Biochemist: The site on this Streptococcus protein, a Defence against restriction A C-terminal domain-containing protein, mixes aromatic rings, glycine-rich backbone and acidic side chains. How can a minibinder suit all of them?

Target: MASKVLIKNSKNGRQAWFGLPLYFGRLSHIGLTGSYDETIEIVDYEGSGFIGYGLFTVADLEQLNRQVEG

Starting binder: SNFSEEEREIIEILYEVLKEGVKNKDEELVKKAFEFLAKRRMYKVIKELQKRYRVLVEEYIEDKGLQISFYRVVLLVSLKYN

Predicted complex (target, then binder):
């Protein structure tokens, strides 16, 4: 299971690694609001297993948190 | 970083499958390709193919909603085969 993800704010180009499970408030560190409908970009991940790259919503991150918590 | 000869062959074959899937908007074909790898725990191959897959999605799909749908295919496979 992946343990952290590299998330990019496509509007400003800022990116940061976030541990899983992800607390959505932390997304403000790269200028994201963390609202459920907000589009985010996953550009990399680390850990065992895999997750998806690409464009998702913050709601999609909730599914990743559920997978990690288990 | 380094792939075995078998892994390189699988990457070449599945890249063409993914390209066909994205060009034809065939989510099921994409799902099957990633499920094949996930069932075999070929995580390094999945990571490499995801990089190429993203390029395909952005090249052949203009609609952002449809792009997200194709990215979700891999996410859903990961949730199933973790």

Structural biologist: Every structure and binding effect here is computed, not measured. The binder initially lays helix 3 along target Tyr45 and Tyr53, and helix 4 across target Leu55 and Phe56. Both meet the target's loop residue Phe50.

Biochemist: Does the p.Ile46Tyr design bind less or more avidly than the starting binder?

Structural biologist: Less avidly, by prediction. Either helix 3 side chain rests on target Phe50, but with tyrosine, binder Val74 loses that ring and binder Gln50 loses its hydrogen bond to target Tyr45. The extra bulk may disturb its neighbours.

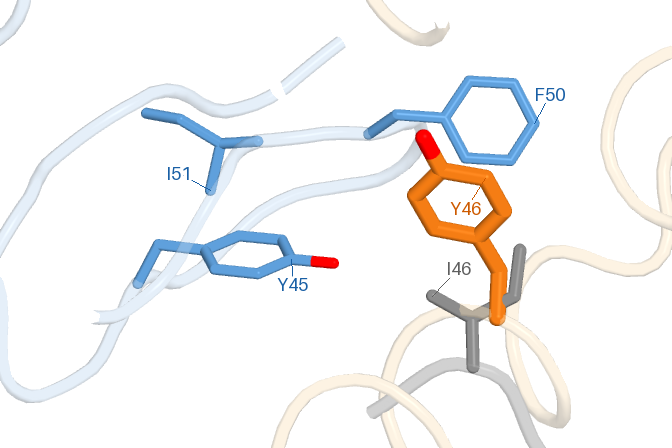
Binder p.Ile46Tyr near target Tyr45, Phe50 and Ile51, with the old side chain gray, the new orange and target residues blue. Only one of the repeated predictions is pictured each time, with dashes for its possible hydrogen bonds; the text counts only contacts that most of the models share.

Biochemist: Does p.Gln50Phe with p.Leu75Lys strengthen binding?

Structural biologist: No, predicted binding gets far weaker, and no reliable pose emerges. Binder Gln50 had hydrogen-bonded to target Tyr45 and the Ile51 and Tyr53 backbone, which phenylalanine's ring cannot do. Lysine brings charge where leucine covered target Phe56 and Leu64. Either could be responsible.

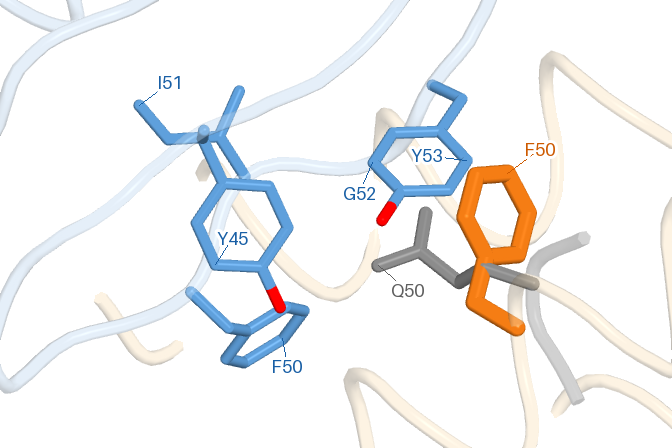
Binder p.Gln50Phe near target Tyr45, Ile51 and Tyr53.

Biochemist: Does p.Lys64Glu bind more tightly than the starting binder?

Structural biologist: Yes, more tightly in the model, making it the best design so far. The helix 4 lysine lay against target Leu55; glutamate only grazes Leu55 and Thr39, while binder Arg72 gains packing against target Asp60. These contacts hardly explain the gain.

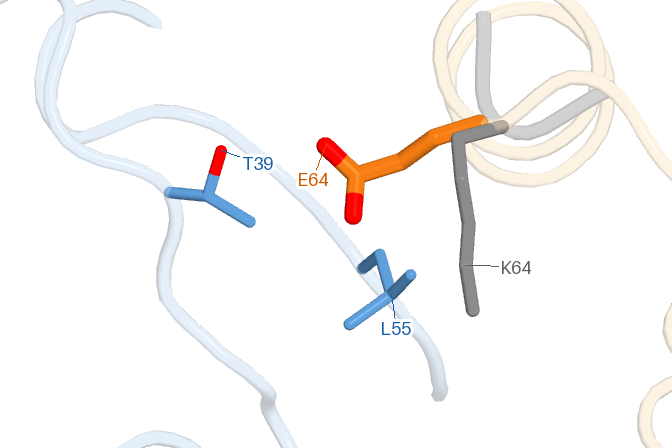
Binder p.Lys64Glu near target Thr39 and Leu55.

Biochemist: From there, is p.Glu64Thr with p.Ser78Met less or more avid?

Structural biologist: Less avid, as computed. Threonine just brushes target Leu55. Methionine keeps serine's contact with target Phe50 and reaches target Leu64, but binder Arg54 loses target Gly54. Methionine may be too long here, though the pairing obscures that.

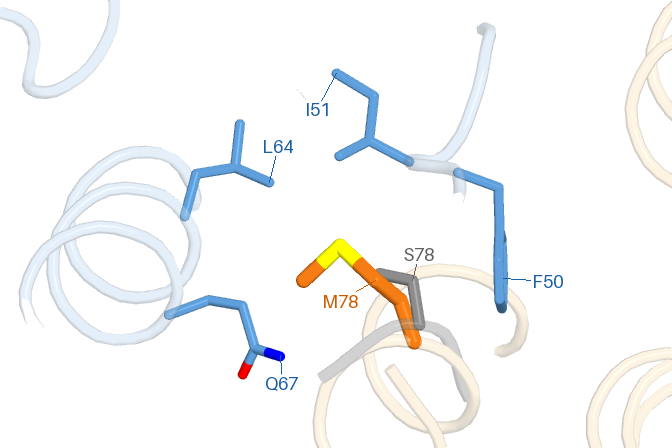
Binder p.Ser78Met near target Phe50, Leu64 and Gln67.

Biochemist: Does p.Leu76Asn with p.Ser78Ala strengthen binding?

Structural biologist: Yes, it is predicted to, and both carry forward. In helix 4, Leu76 only skimmed target Gln63, and asparagine makes no lasting contact. Alanine, like serine, meets target Phe50, and binder Arg72 gains target Phe56. A small, helix-favoring methyl plausibly suits the ring, but the credit cannot be divided.

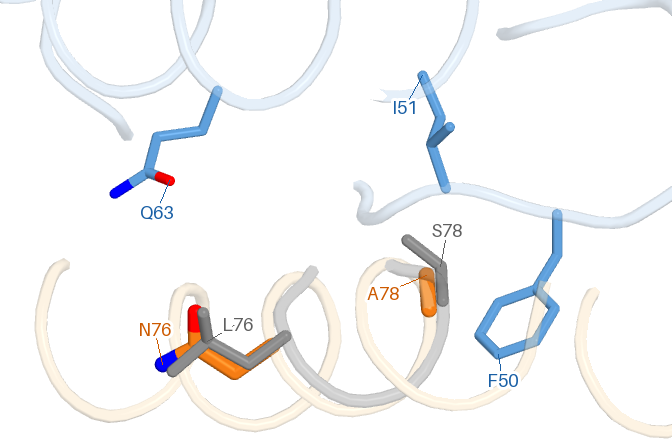
Binder p.Ser78Ala and p.Leu76Asn near target Phe50 and Gln63.

Biochemist: Does p.Arg72Lys bind more tightly than the best design so far?

Structural biologist: No, less tightly in the prediction. Lysine preserves the salt bridge to target Asp60 and the packing on target Phe56, yet binder Leu75 loses Asp60. Arginine's broad, flat guanidinium may fit better than a simple amine.

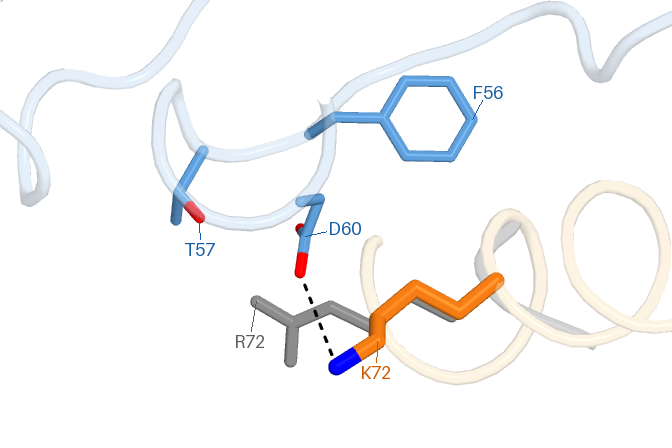
Binder p.Arg72Lys near target Phe56 and Asp60.

Biochemist: Would p.Lys47Glu with p.Leu79Ile bind less or more avidly?

Structural biologist: Less avidly, the model says. Helix 3's Lys47 formed a salt bridge with target Asp44. Glutamate hydrogen-bonds to target Tyr45 and Tyr53 but puts like charges together. Isoleucine retains leucine's contacts with target Gln63 and Gln67, so charge reversal is the likelier cause.

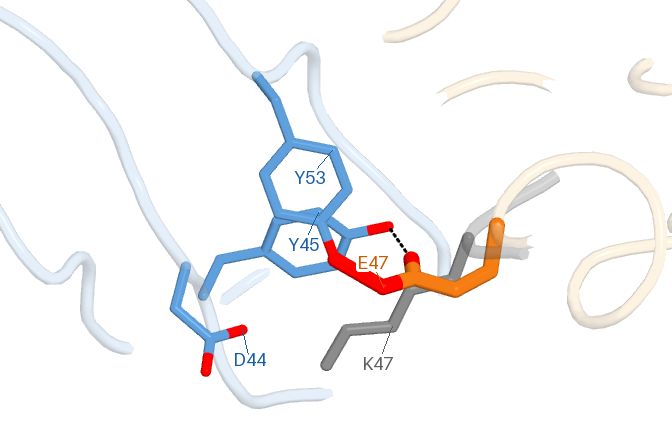
Binder p.Lys47Glu near target Asp44, Tyr45 and Tyr53.

Biochemist: Does p.Leu75Asp strengthen binding?

Structural biologist: No, computed binding is far weaker. Leucine packed against target Phe56 and Asp60. Aspartate keeps Phe56 and hydrogen-bonds to the target's Gly52 backbone, but that probably cannot repay stripping water from a carboxylate beside an aromatic ring.

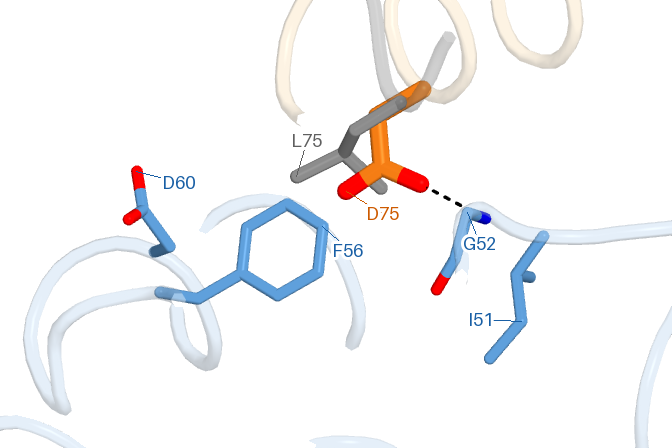
Binder p.Leu75Asp near target Gly52, Phe56 and Asp60.

Biochemist: Does p.Glu64Tyr with p.Asn82Arg bind more tightly?

Structural biologist: No, less tightly, as modelled. Tyrosine touches target Leu55, as glutamate does in the best design so far. The binder's terminal Asn82 packed on target Phe50 and hydrogen-bonded to its backbone; arginine trades both for target Gln67, perhaps loosening that end.

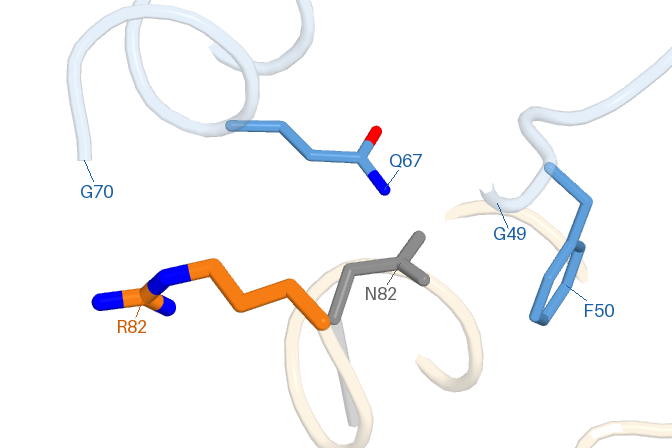
Binder p.Asn82Arg near target Phe50 and Gln67.

Biochemist: Is p.Gln50Tyr with p.Lys51Glu less or more avid?

Structural biologist: Far less avid, by prediction. Tyrosine keeps glutamine's hydrogen bond to the target's Tyr53 backbone but drops those to target Tyr45 and Ile51. Glutamate, like lysine, lies on Tyr53 and adds a hydrogen bond, while binder Lys47 loses that ring. Crowding or the added negative charge could be responsible.

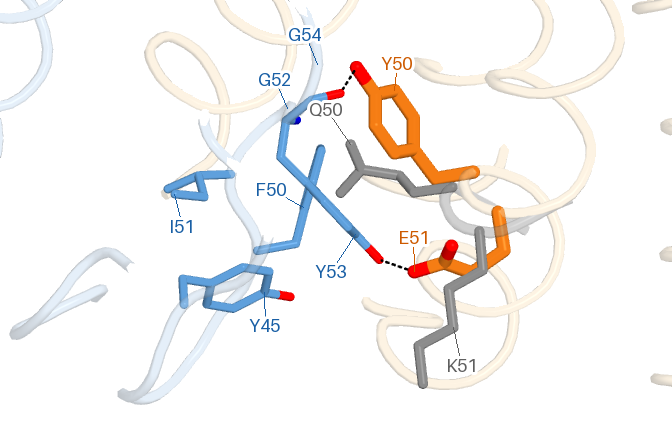
Binder p.Gln50Tyr and p.Lys51Glu near target Tyr45, Ile51 and Tyr53.

Biochemist: Does p.Ile46Lys with p.Asn82Phe strengthen binding?

Structural biologist: No, predicted binding falls sharply. Lysine scarcely reaches target Phe50, which isoleucine covered, and binder Ala38 and Tyr43 lose it too. The new phenylalanine touches target Met1, Phe50 and Gln67 without asparagine's hydrogen bond. The hydrophobic cradle around Phe50 seems to open.

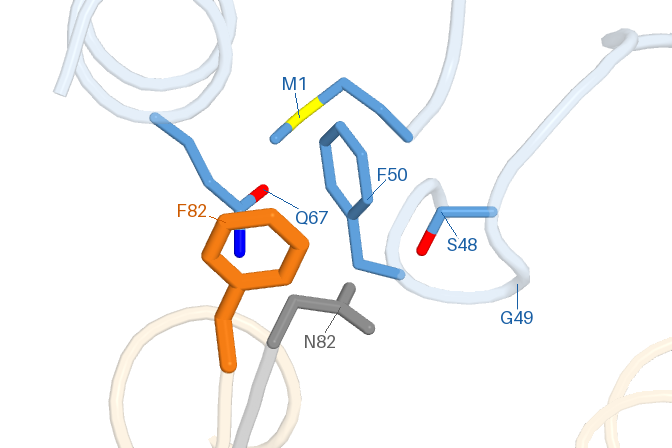
Binder p.Asn82Phe near target Met1, Phe50 and Gln67.

Biochemist: Does p.Lys47Glu with p.Gln50Arg bind more tightly?

Structural biologist: No, far less tightly in the model. Glutamate again exchanges the salt bridge to target Asp44 for hydrogen bonds to the target's tyrosines. Arginine merely leans on target Tyr53, without glutamine's hydrogen bonds, and may be too large here.

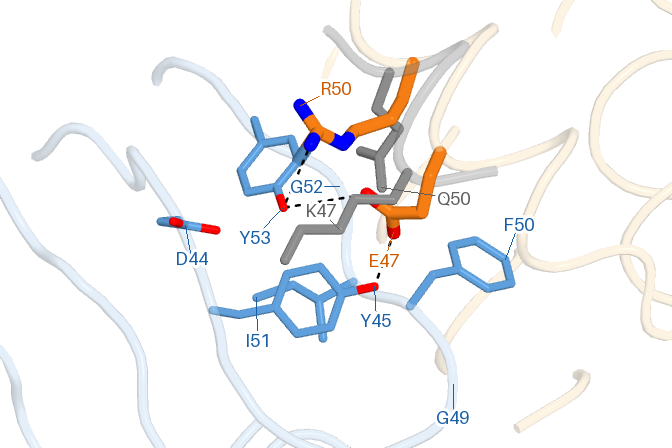
Binder p.Gln50Arg and p.Lys47Glu near target Asp44, Tyr45 and Tyr53.

Biochemist: Would p.Lys51Tyr with p.Asn82Leu bind less or more avidly?

Structural biologist: Less avidly, as computed. Tyrosine preserves lysine's packing on target Tyr53. Leucine leaves target Phe50 for Met1 and Gln67, and binder Leu79 loses its backbone hydrogen bond to that glutamine. Losing these polar anchors may matter most.

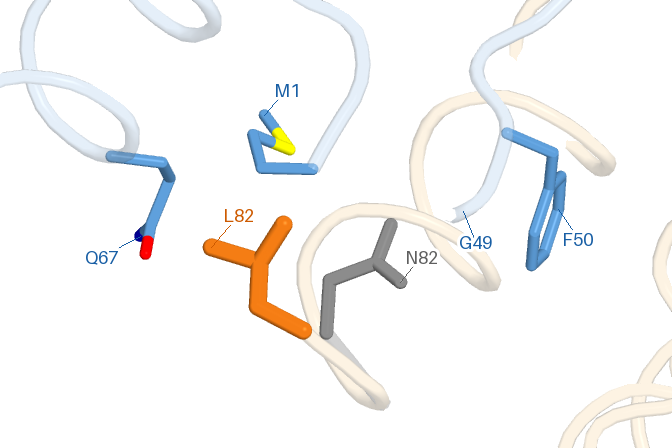
Binder p.Asn82Leu near target Met1, Phe50 and Gln67.

Biochemist: Does p.Ile46Leu with p.Asn82His strengthen binding?

Structural biologist: No, expected binding gets weaker. Leucine stays on target Phe50, as isoleucine did, while histidine hydrogen-bonds to target Gln67 instead of the Phe50 backbone. That may be a poor exchange, though leucine's shape could also count.

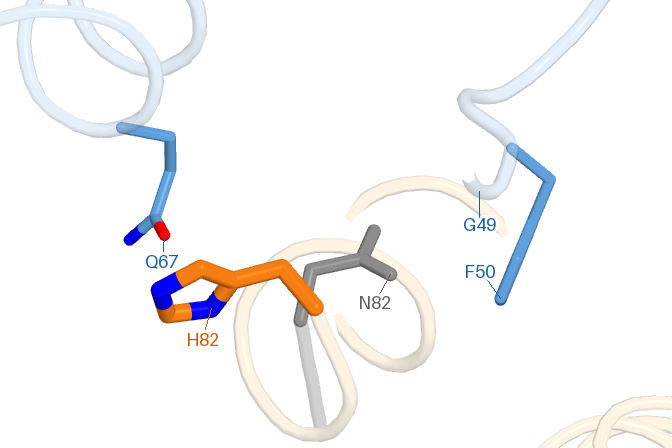
Binder p.Asn82His near target Phe50 and Gln67.

Biochemist: Does p.Gln50Ser with p.Tyr71Phe bind more tightly?

Structural biologist: Yes, more tightly by prediction, and both are kept. Serine gives up glutamine's hydrogen bonds and just rests on target Tyr53, so those bonds appear dispensable here. Helix 4's new phenylalanine retains target Gly54, Leu55 and Phe56 and adds Tyr53. Binder Val77 gains target Phe50, and binder Leu79 gains target Leu64. Trimming both side chains may let the helices settle closer, though neither replacement is isolated.

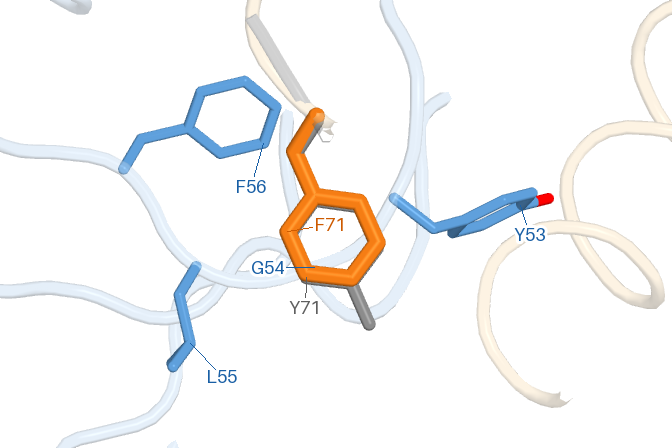
Binder p.Tyr71Phe near target Tyr53, Gly54, Leu55 and Phe56.

Biochemist: On that background, is p.Ile46Tyr with p.Asn82Met less or more avid?

Structural biologist: Far less avid in the prediction. Both still touch target Phe50, but methionine lacks asparagine's hydrogen bond and its contact with target Met1. Binder Val74 and Val77 lose Phe50, echoing the apparent crowding with tyrosine alone.

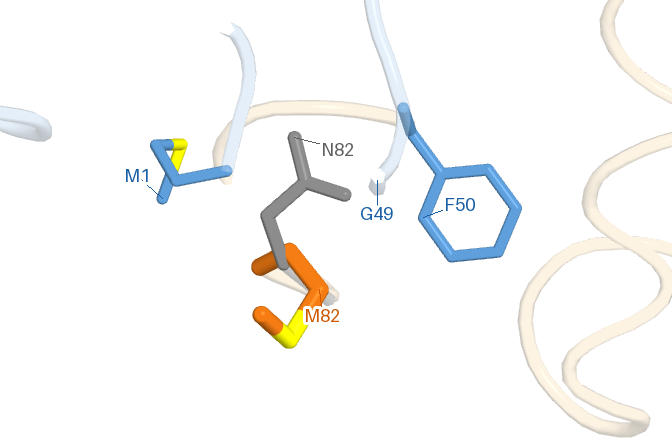
Binder p.Asn82Met near target Met1, Gly49 and Phe50.

Biochemist: Which design comes out best overall?

Structural biologist: The one combining p.Gln50Ser, p.Lys64Glu, p.Tyr71Phe, p.Leu76Asn and p.Ser78Ala. It has a confidently modelled interface and is predicted to bind far better than the start.

Final binder: SNFSEEEREIIEILYEVLKEGVKNKDEELVKKAFEFLAKRRMYKVIKELSKRYRVLVEEYIEDEGLQISFFRVVLNVALKYN

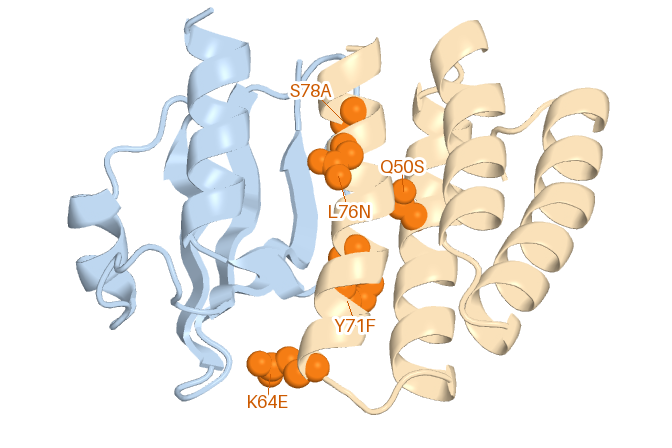
The whole final complex, with the target pale blue, the binder pale orange and side chains differing from the start as orange spheres.

Biochemist: So what does this target want from a binder?

Structural biologist: The predictions favor compact hydrophobic side chains around target Phe50, from binder Ile46, Val74, Val77 and Ala78, with binder Asn82 bonding to its backbone. They favor binder Phe71 and Leu75 over target Phe56, and a small residue at binder position 50. Binder Lys47, Arg54 and Arg72 supply positive partners for target Asp44, Glu41 and Asp60, while glutamate is preferred at binder position 64 for unclear reasons.

The clearest things to avoid in the binder are tyrosine at 46, lysine at 72 and aspartate at 75. Bulk at 50, negative charge at 47 and replacing Asn82 also look unfavorable, although that evidence comes only from paired replacements.